# Shaping a minibinder to a DUF4041 domain

A protein surface that mixes oily and charged side chains poses two problems at once. A binder has to cover the nonpolar groups closely, yet leave the neighboring charges either exposed to water or paired with a suitable partner. The target here, a DUF4041 domain-containing protein from Mycobacteriaceae, presents such a surface.

Target sequence: MDGWYYTPGWGALGTITVAVIAVLFNLRSNRRTLRLSGEQFTKSQSHAQAVLDTSIAQFERVREEARLDKLRIEIIGLINALAERTVKLDKAIGQIDEVVEGIARAEEDLDYRFDRVDKAMRAIMAAEYWGVYNQISGHAFAIRLLTKDEELLALLNQLQPIIAEERTHYEGVVMVRQLRRRREDERLRASLLDDEVRRLTKQLTSYALVNLRNHTTSE

The starting minibinder has 67 residues: DDTLDLEGLSDDEKEKKIIKKAKKQYKKHYGKKFPSDDDDFDDIDINTEDGRRLIYRIDFNKYVGLR

Here is the predicted structure of the unmutated complex.
Amino acid sequence: MDGWYYTPGWGALGTITVAVIAVLFNLRSNRRTLRLSGEQFTKSQSHAQAVLDTSIAQFERVREEARLDKLRIEIIGLINALAERTVKLDKAIGQIDEVVEGIARAEEDLDYRFDRVDKAMRAIMAAEYWGVYNQISGHAFAIRLLTKDEELLALLNQLQPIIAEERTHYEGVVMVRQLRRRREDERLRASLLDDEVRRLTKQLTSYALVNLRNHTTSE
Amino acid sequence: DDTLDLEGLSDDEKEKKIIKKAKKQYKKHYGKKFPSDDDDFDDIDINTEDGRRLIYRIDFNKYVGLR
Repeated sequence: MDGWYYTPGWGALGTITVAVIAVLFNLRSNRRTLRLSGEQFTKSQSHAQAVLDTSIAQFERVREEARLDKLRIEIIGLINALAERTVKLDKAIGQIDEVVEGIARAEEDLDYRFDRVDKAMRAIMAAEYWGVYNQISGHAFAIRLLTKDEELLALLNQLQPIIAEERTHYEGVVMVRQLRRRREDERLRASLLDDEVRRLTKQLTSYALVNLRNHTTSE
Repeated sequence: DDTLDLEGLSDDEKEKKIIKKAKKQYKKHYGKKFPSDDDDFDDIDINTEDGRRLIYRIDFNKYVGLR
């Protein structure tokens, strides 16, 4: 209650001066605080943008690596199915030979025995060979979905017609092993198709080693 | 059991008999005549369904008749 009862001279001027200085400091402090807050906000916004850009870049890298991993899996699956194809065909041929021998010795009508052989042969091919061909086709389709690499697609463009021709060859004539002199060109054709598949399998393997081995998970 | 008598025949005569029998069986089984009248292995087109059917019959007959 004291400052208000003083002579209005020096005491009042002192109080006003201190109040003005306090207001000026408060205003200056407020402007400085607002300026620093604005600079903090700008830096925080710039940092948040940099974190977002980094996160987007990391997300895109993860997506691309996942695509490449799927591509490697499908190429390896295709190579394995191509190799298994020959084993499955040989197994199917052996089973057909067994069935034909058994049915041929049966005491049954000739046309009935033929019908049984045809049905058994188709069933064996469906169980042993067509499943592998479906795997080959499935892997090839998956690879086409995963990449636009012209070198790889060119290998598939060469491979798929050869596999389709081989399938057609065996679909109608499972074996031409007993048609010696007169069907030697059919056996030669089957051998040439297999040689081309083996050649293309080697090129596919080489492509994978050159282009996809650089997946560096160790770093 | 329908074996062919192939004794004393040349390779060409054997071939013609084998194909002719298979074409008769083809007609009986499918109800239609095989599209070619030539009794020559080289005229059997494996890329056609009819050719594959004839080859299957010939191959089966060999297993039956040669065993």

All structures and changes in binding described here come from prediction, with no laboratory measurement behind them. A script chooses the substitutions, and each variant is compared with the working design, the best one so far. Substituted positions always belong to the binder.

## The binder's second helix

The starting design cannot be placed reliably on the target, so its residues have no dependable contacts. The first variant makes R57->F and Y63->N in the second helix. Predicted binding is weaker. One aromatic ring is gained and another lost, but the placement stays too uncertain to judge either.

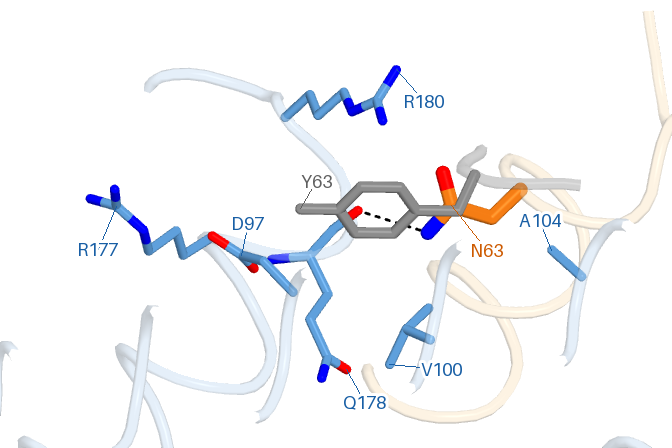
Y63->N near target V100, A104 and R177, with the old side chain in gray, the new one in orange and target residues in blue. These views use one predicted model apiece and draw its polar contacts as dashes; the text counts only contacts that most of the models share.

The next variant combines F41->L in the binder's loop with R57->H and I58->Y in the helix. It comes out behind in the prediction. With no settled binding mode, there are no contacts to explain the loss.

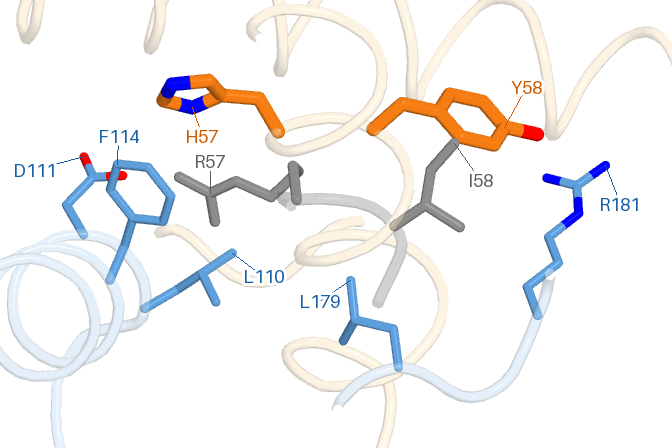
R57->H and I58->Y with target L110, F114 and L179.

D1->E lengthens the acid at the N terminus, while I55->P and Y56->H alter adjacent helical positions. Predicted binding weakens, and docking remains uncertain. Proline lacks the backbone NH that a helix uses for hydrogen bonding, so it may be a liability here.

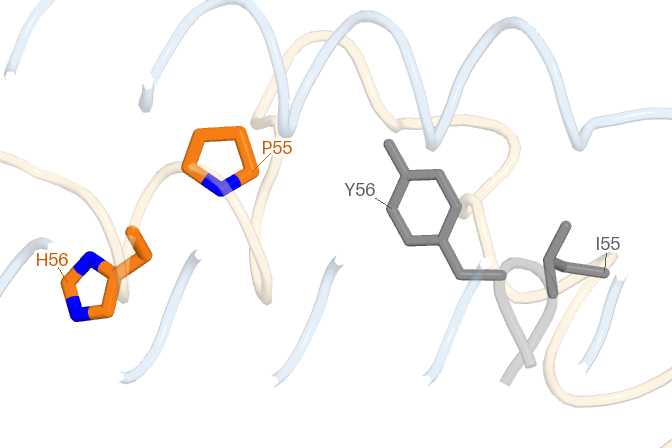
Y56->H and I55->P, with the old binder laid onto the new pose and no target residue close enough to draw.

K28->R keeps a positive charge in the first helix, and Y56->V and R57->N shorten two side chains in the second. This combination falls behind in the prediction. The smaller residues offer less surface to bury, although no trustworthy complex emerges to test that explanation.

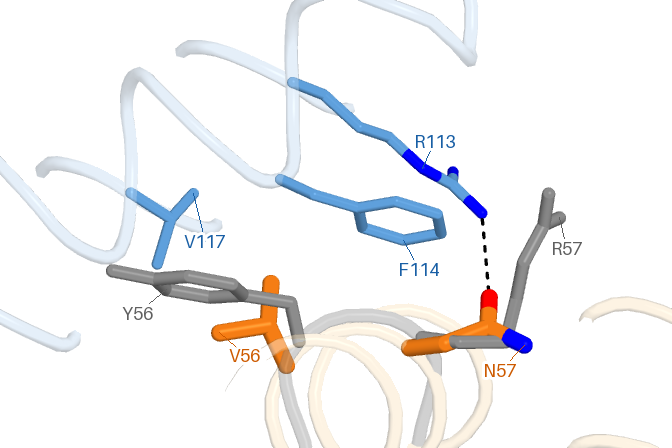
Y56->V and R57->N near target R113, F114 and V117, with the old binder laid onto the new pose.

I46->E in the loop and I55->K in the helix replace hydrocarbon with charge, alongside R57->F. The result is weaker predicted binding, again without a definite placement. Losing the isoleucines could cost nonpolar surface, but their roles cannot be read from this model.

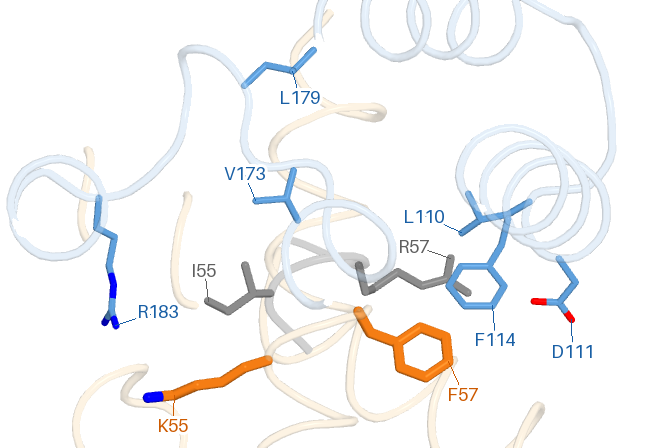
R57->F and I55->K with target F114, V173 and L179.

I55->L moves the branch point of a nonpolar side chain, and K62->Y exchanges a flexible cation for a ring. Predicted binding is stronger, and the binder now docks convincingly. L55 rests against target V176, and Y62 against target Q178. Leucine suits a helix better than isoleucine does, and tyrosine offers a broad contact face, so either could help. Both are carried into the working design.

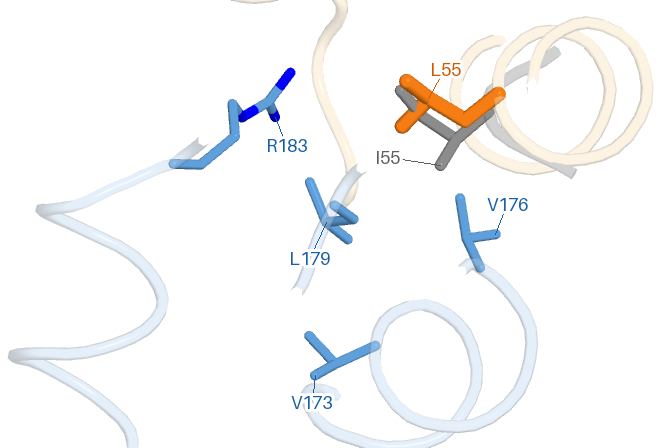
I55->L with target V173, V176 and L179.

## The two helices and the target surface around F114

The next variant makes K28->Y, L55->F and Y56->T. In the working design, K28 forms a salt bridge with target D111, L55 touches V176, and Y56 lies against F114 and V176. Predicted binding is much weaker, and the defined placement disappears. Tyrosine cannot keep the ion pair, phenylalanine may crowd the leucine's space, and threonine may be too short to reach F114.

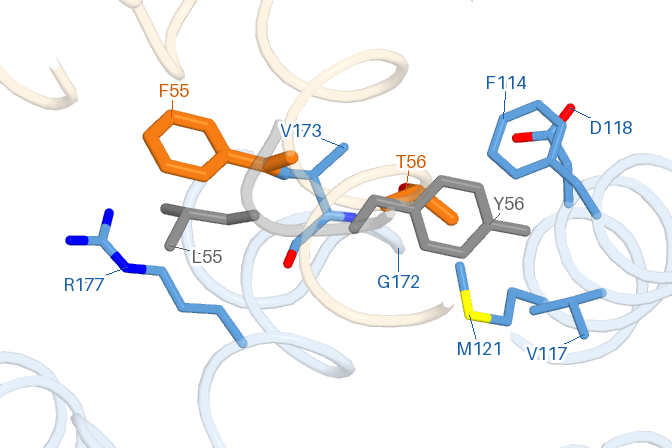
Y56->T and L55->F with target F114, V117 and V173.

E15->Q neutralizes a first-helix acid paired with target R182. With it come Y56->D, at the contact with F114 and V176, and L66->Q, at a position with no lasting target contact. The variant comes out far behind in the prediction and no longer docks reliably. Likely costs are the lost salt bridge and a short carboxylate facing a nonpolar patch.

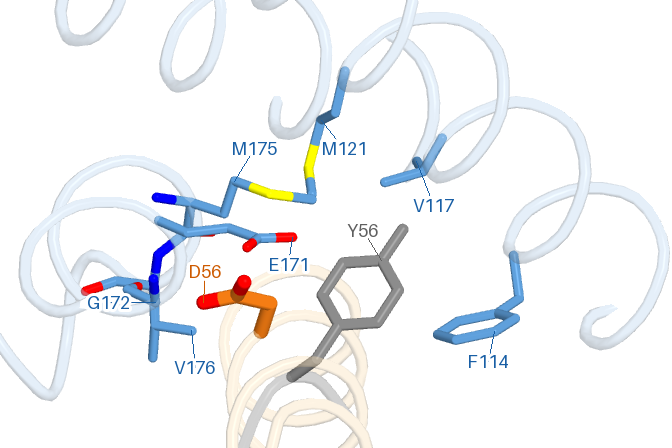
Y56->D near target F114, M175 and V176, with the variant laid onto the earlier design's pose.

K21->Y changes a first-helix residue that makes no regular contact, and R67->W replaces the terminal arginine, which sits near the like charge of target R113. Predicted binding drops sharply, and the placement becomes uncertain. The contacts do not explain this, since removing a repulsion would be expected to help.

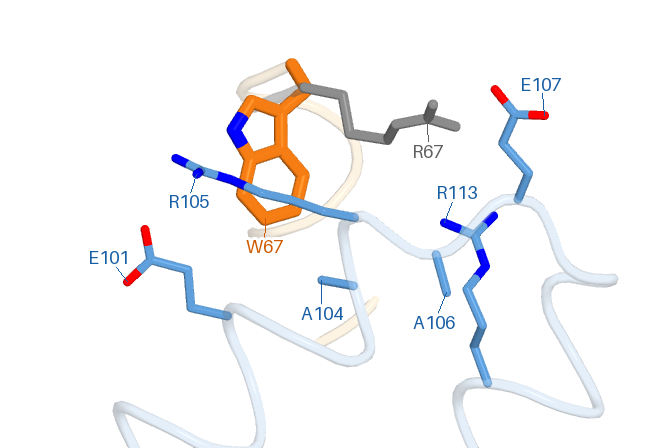
R67->W with target A104, R105 and R113.

Three substitutions follow along the second helix: R57->W, N61->L and Y63->S. Beforehand, R57 leans on target F114, N61 has no steady partner, and Y63 hydrogen-bonds to D97 while touching V100, E101 and R177. This variant comes out ahead in the prediction.

W57 spreads across target L110, D111 and F114, and L61 also meets L110, whereas S63 only grazes V100, E101 and A104. In the first helix, Q25 now reaches target L110, and H29 contacts F114 and hydrogen-bonds to D115. Better coverage of the L110 and F114 patch plausibly outweighs the lost tyrosine contacts, though no single substitution can take the credit. All three join the working design.

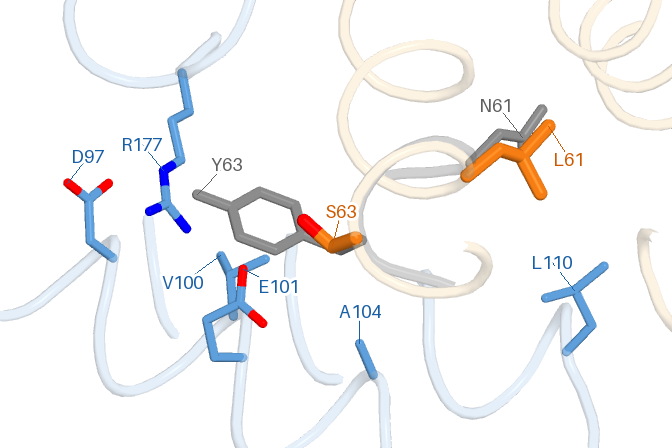
Y63->S and N61->L with target V100, E101, A104 and L110.

## The binder's loop and the adjoining helical face

F41->D and I46->E put acids into the loop. F41 lies against target Q178, L179, R182 and R183, with a backbone hydrogen bond to R183, while I46 covers G172, V173 and L179. Predicted binding is weaker. D41 finds no lasting partner, and E46 lands near the like charge of target E186. The binder shifts, bringing Y56 to target M121 but costing D59 its contact with V176 and its hydrogen bond to the R177 backbone. Lost nonpolar contact and added repulsion probably both contribute.

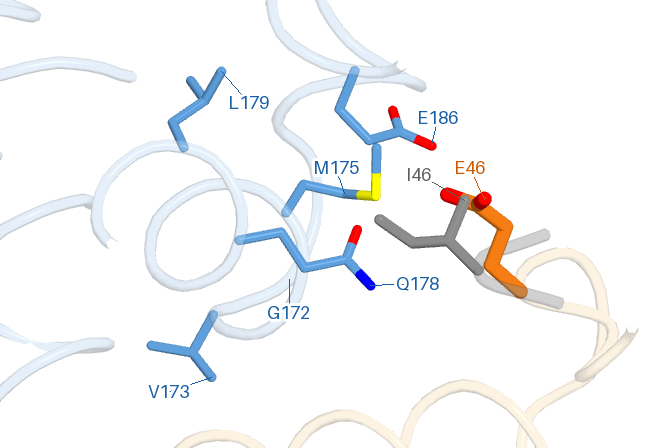
I46->E with target V173, L179 and E186.

Y30->E and S63->T alter residues that merely brush the target, the first at F114 and the second at V100, E101 and A104. They are combined with V64->L, which enlarges a side chain seated against A104. The prediction puts this variant far behind, with no dependable docking. Leucine may be too large for the space, or a first-helix glutamate may sit poorly near F114.

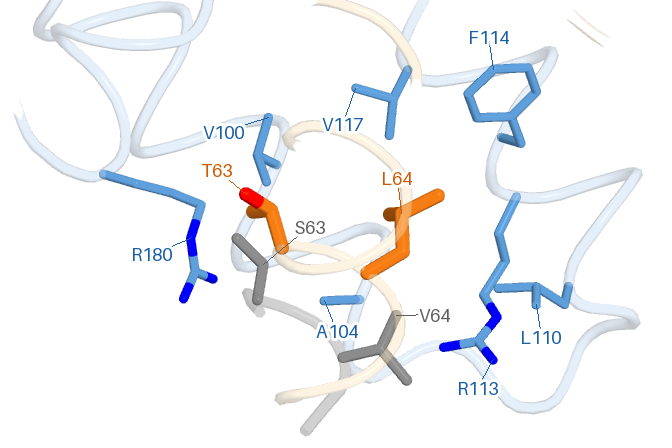
V64->L and S63->T with target V100, A104 and L110.

D59->E, F60->I and V64->M change the middle and end of the second helix. D59 nestles against target V176, R177 and Q178, hydrogen-bonding to the backbone of the latter two. F60 contacts A104, L110, R113, F114 and V117, and V64 touches A104. Predicted binding is far weaker, and the placement is lost. Although each substitution keeps its chemical class, shape seems to matter: glutamate may overshoot the backbone, isoleucine covers less than a ring, and methionine needs more room than valine.

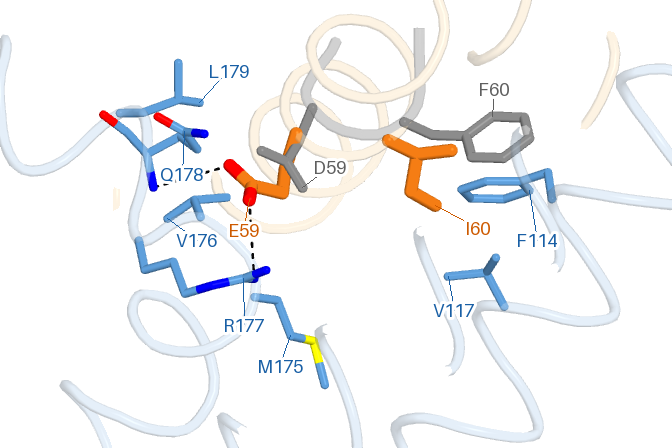
D59->E and F60->I with target F114, V117, R177 and Q178.

F41->L trims the loop residue that contacts target Q178, L179, R182 and R183. Its companion, Y56->K, replaces the ring lying on F114, M175 and V176. Predicted binding is stronger, with a shift in the binder's position.

K56 keeps contact with target F114 and M175 and adds a salt bridge to D118. Lysine's long hydrocarbon stem and charged tip seem suited to this boundary, a combination that the histidine, valine, threonine and aspartate tried earlier lack. L41 lies against target R182, and both L41 and I44 make backbone hydrogen bonds to it. E15 trades R182 for R181, which also pairs with D42, while I46 leaves G172 and V173. The gain belongs to the pair of substitutions, and both are kept.

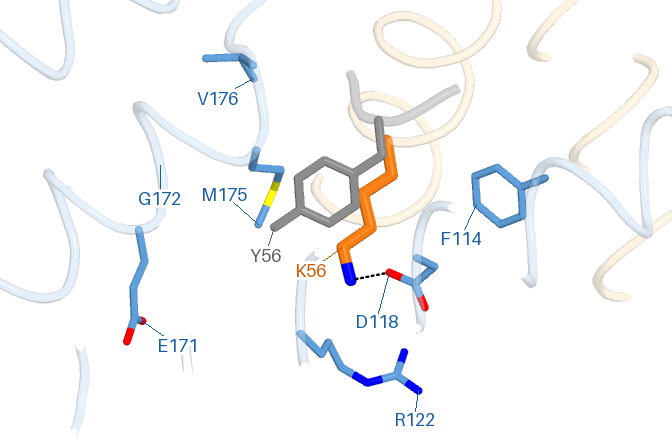
Y56->K with target F114, D118 and M175.

## Contacts along the target's R177 loop

The next variant makes K33->P in the loop, with D59->N and G65->Y in the second helix. Neither K33 nor G65 holds a steady contact. D59 touches target V176 and Q178, hydrogen-bonds to the R177 and Q178 backbone, and forms a salt bridge with R177. The variant comes out behind in the prediction. N59 only rests against target M175, P33 stays uninvolved, and Y65 skims L110. F60 gains target A104 and I46 gains G172, but I46 and R52 lose M175. Removal of the carboxylate's polar network is the likeliest cost.

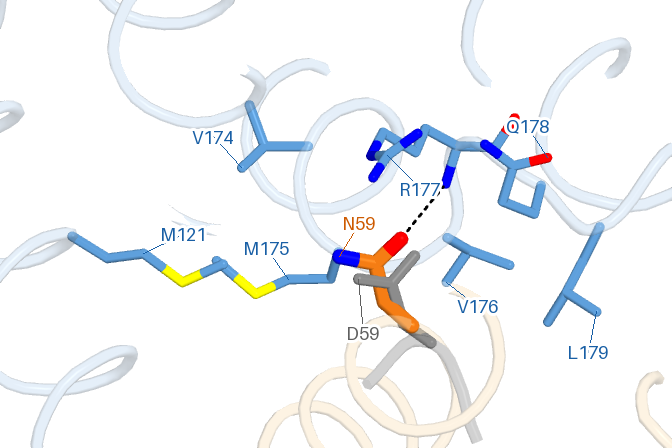
D59->N with target M175, V176, R177 and Q178.

D59->N and G65->Y are then tried with K33 intact, again replacing the acid bound to the target loop and the contact-free glycine. Predicted binding is still weaker than for the working design, so a loss does not require the proline. N59 hydrogen-bonds to the target M175 backbone and touches Q178 and L179, and Y65 again just reaches L110. As the binder moves, R52 gains a hydrogen bond to target H169, but E15 and D42 lose their salt bridges to R181, and L41 loses its bond to R182. The neutral amide appears unable to hold the same alignment.

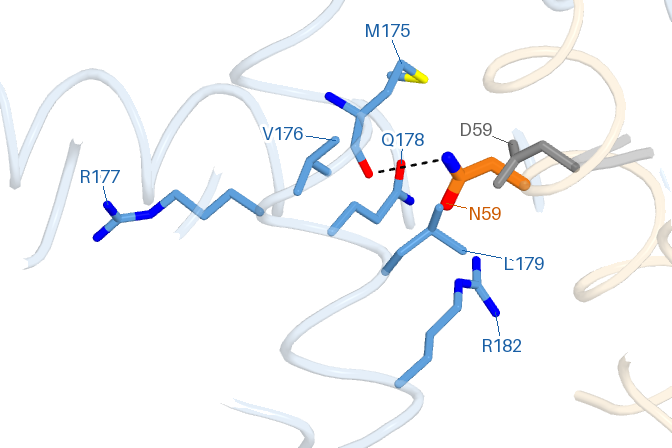
D59->N with target M175, R177, Q178 and L179.

Another variant pairs D59->N, at the same polar network, with R67->L, where the arginine lightly brushes target R105. Here predicted binding is much weaker. N59 bonds to the M175 backbone and touches Q178, and L67 has no consistent contact. The first helix slides: Y30 bonds to target D111 and H29 moves to L110, while Q25 leaves L110 and H29 gives up F114 and D115. Every variant lacking D59 has lost ground, although it never changes alone. Both variants lacking R67 fall far behind, which its slight contacts do not explain.

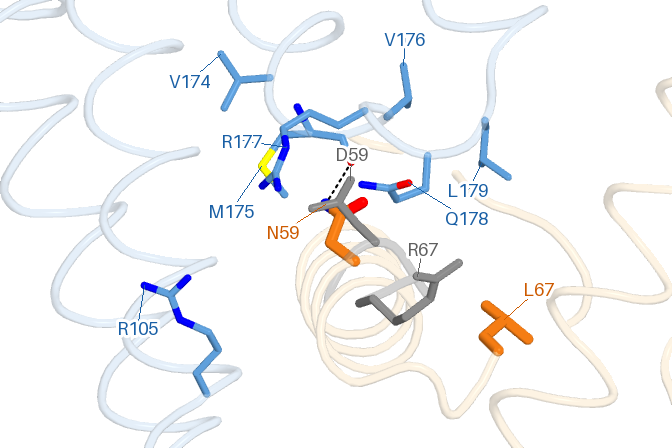
D59->N and R67->L with target R105, M175, R177 and Q178.

## The assembled interface

The best design overall is the one completed by F41->L and Y56->K. It also carries I55->L, K62->Y, R57->W, N61->L and Y63->S. Its predicted binding is far stronger than that of the starting design, and its interface is modelled with confidence.

Its sequence is: DDTLDLEGLSDDEKEKKIIKKAKKQYKKHYGKKFPSDDDDLDDIDINTEDGRRLLKWIDFLYSVGLR

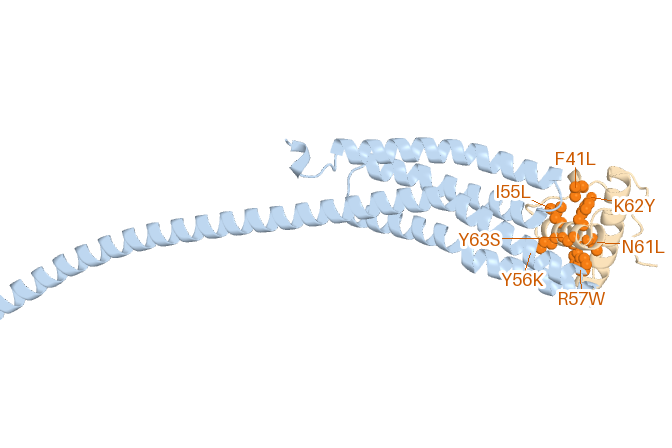
The whole final complex, with the target in pale blue, the binder in pale orange and side chains that differ from the start as orange spheres.

## What this target wants from a binder

The predictions favor broad nonpolar coverage of target L110, F114 and V117, supplied by aromatic W57 and F60 and aliphatic L61. At the edge of that patch, binder H29 hydrogen-bonds to target D115, and a long, positive side chain at position 56 reaches across F114 to D118. A compact valine at position 64 fits against target A104.

Along the target loop, they favor aspartate at binder position 59, which engages both the backbone and the charge of R177. Around it, L55 covers target V176, I58 meets L179, and Y62 lies on Q178 and L179. Binder acids E15 and D42 pair with target R181, L41 and I44 make backbone bonds to R182, and nonpolar I46 rests on M175.

Because the substitutions come in groups, the cautions are inferences. The predictions disfavor acids at binder positions 41 and 46, short side chains at 56, and proline, charge or extra bulk at 55. They also weigh against lengthening or neutralizing D59, removing the ring at 60, enlarging V64, or putting a hydrophobic residue in place of R67.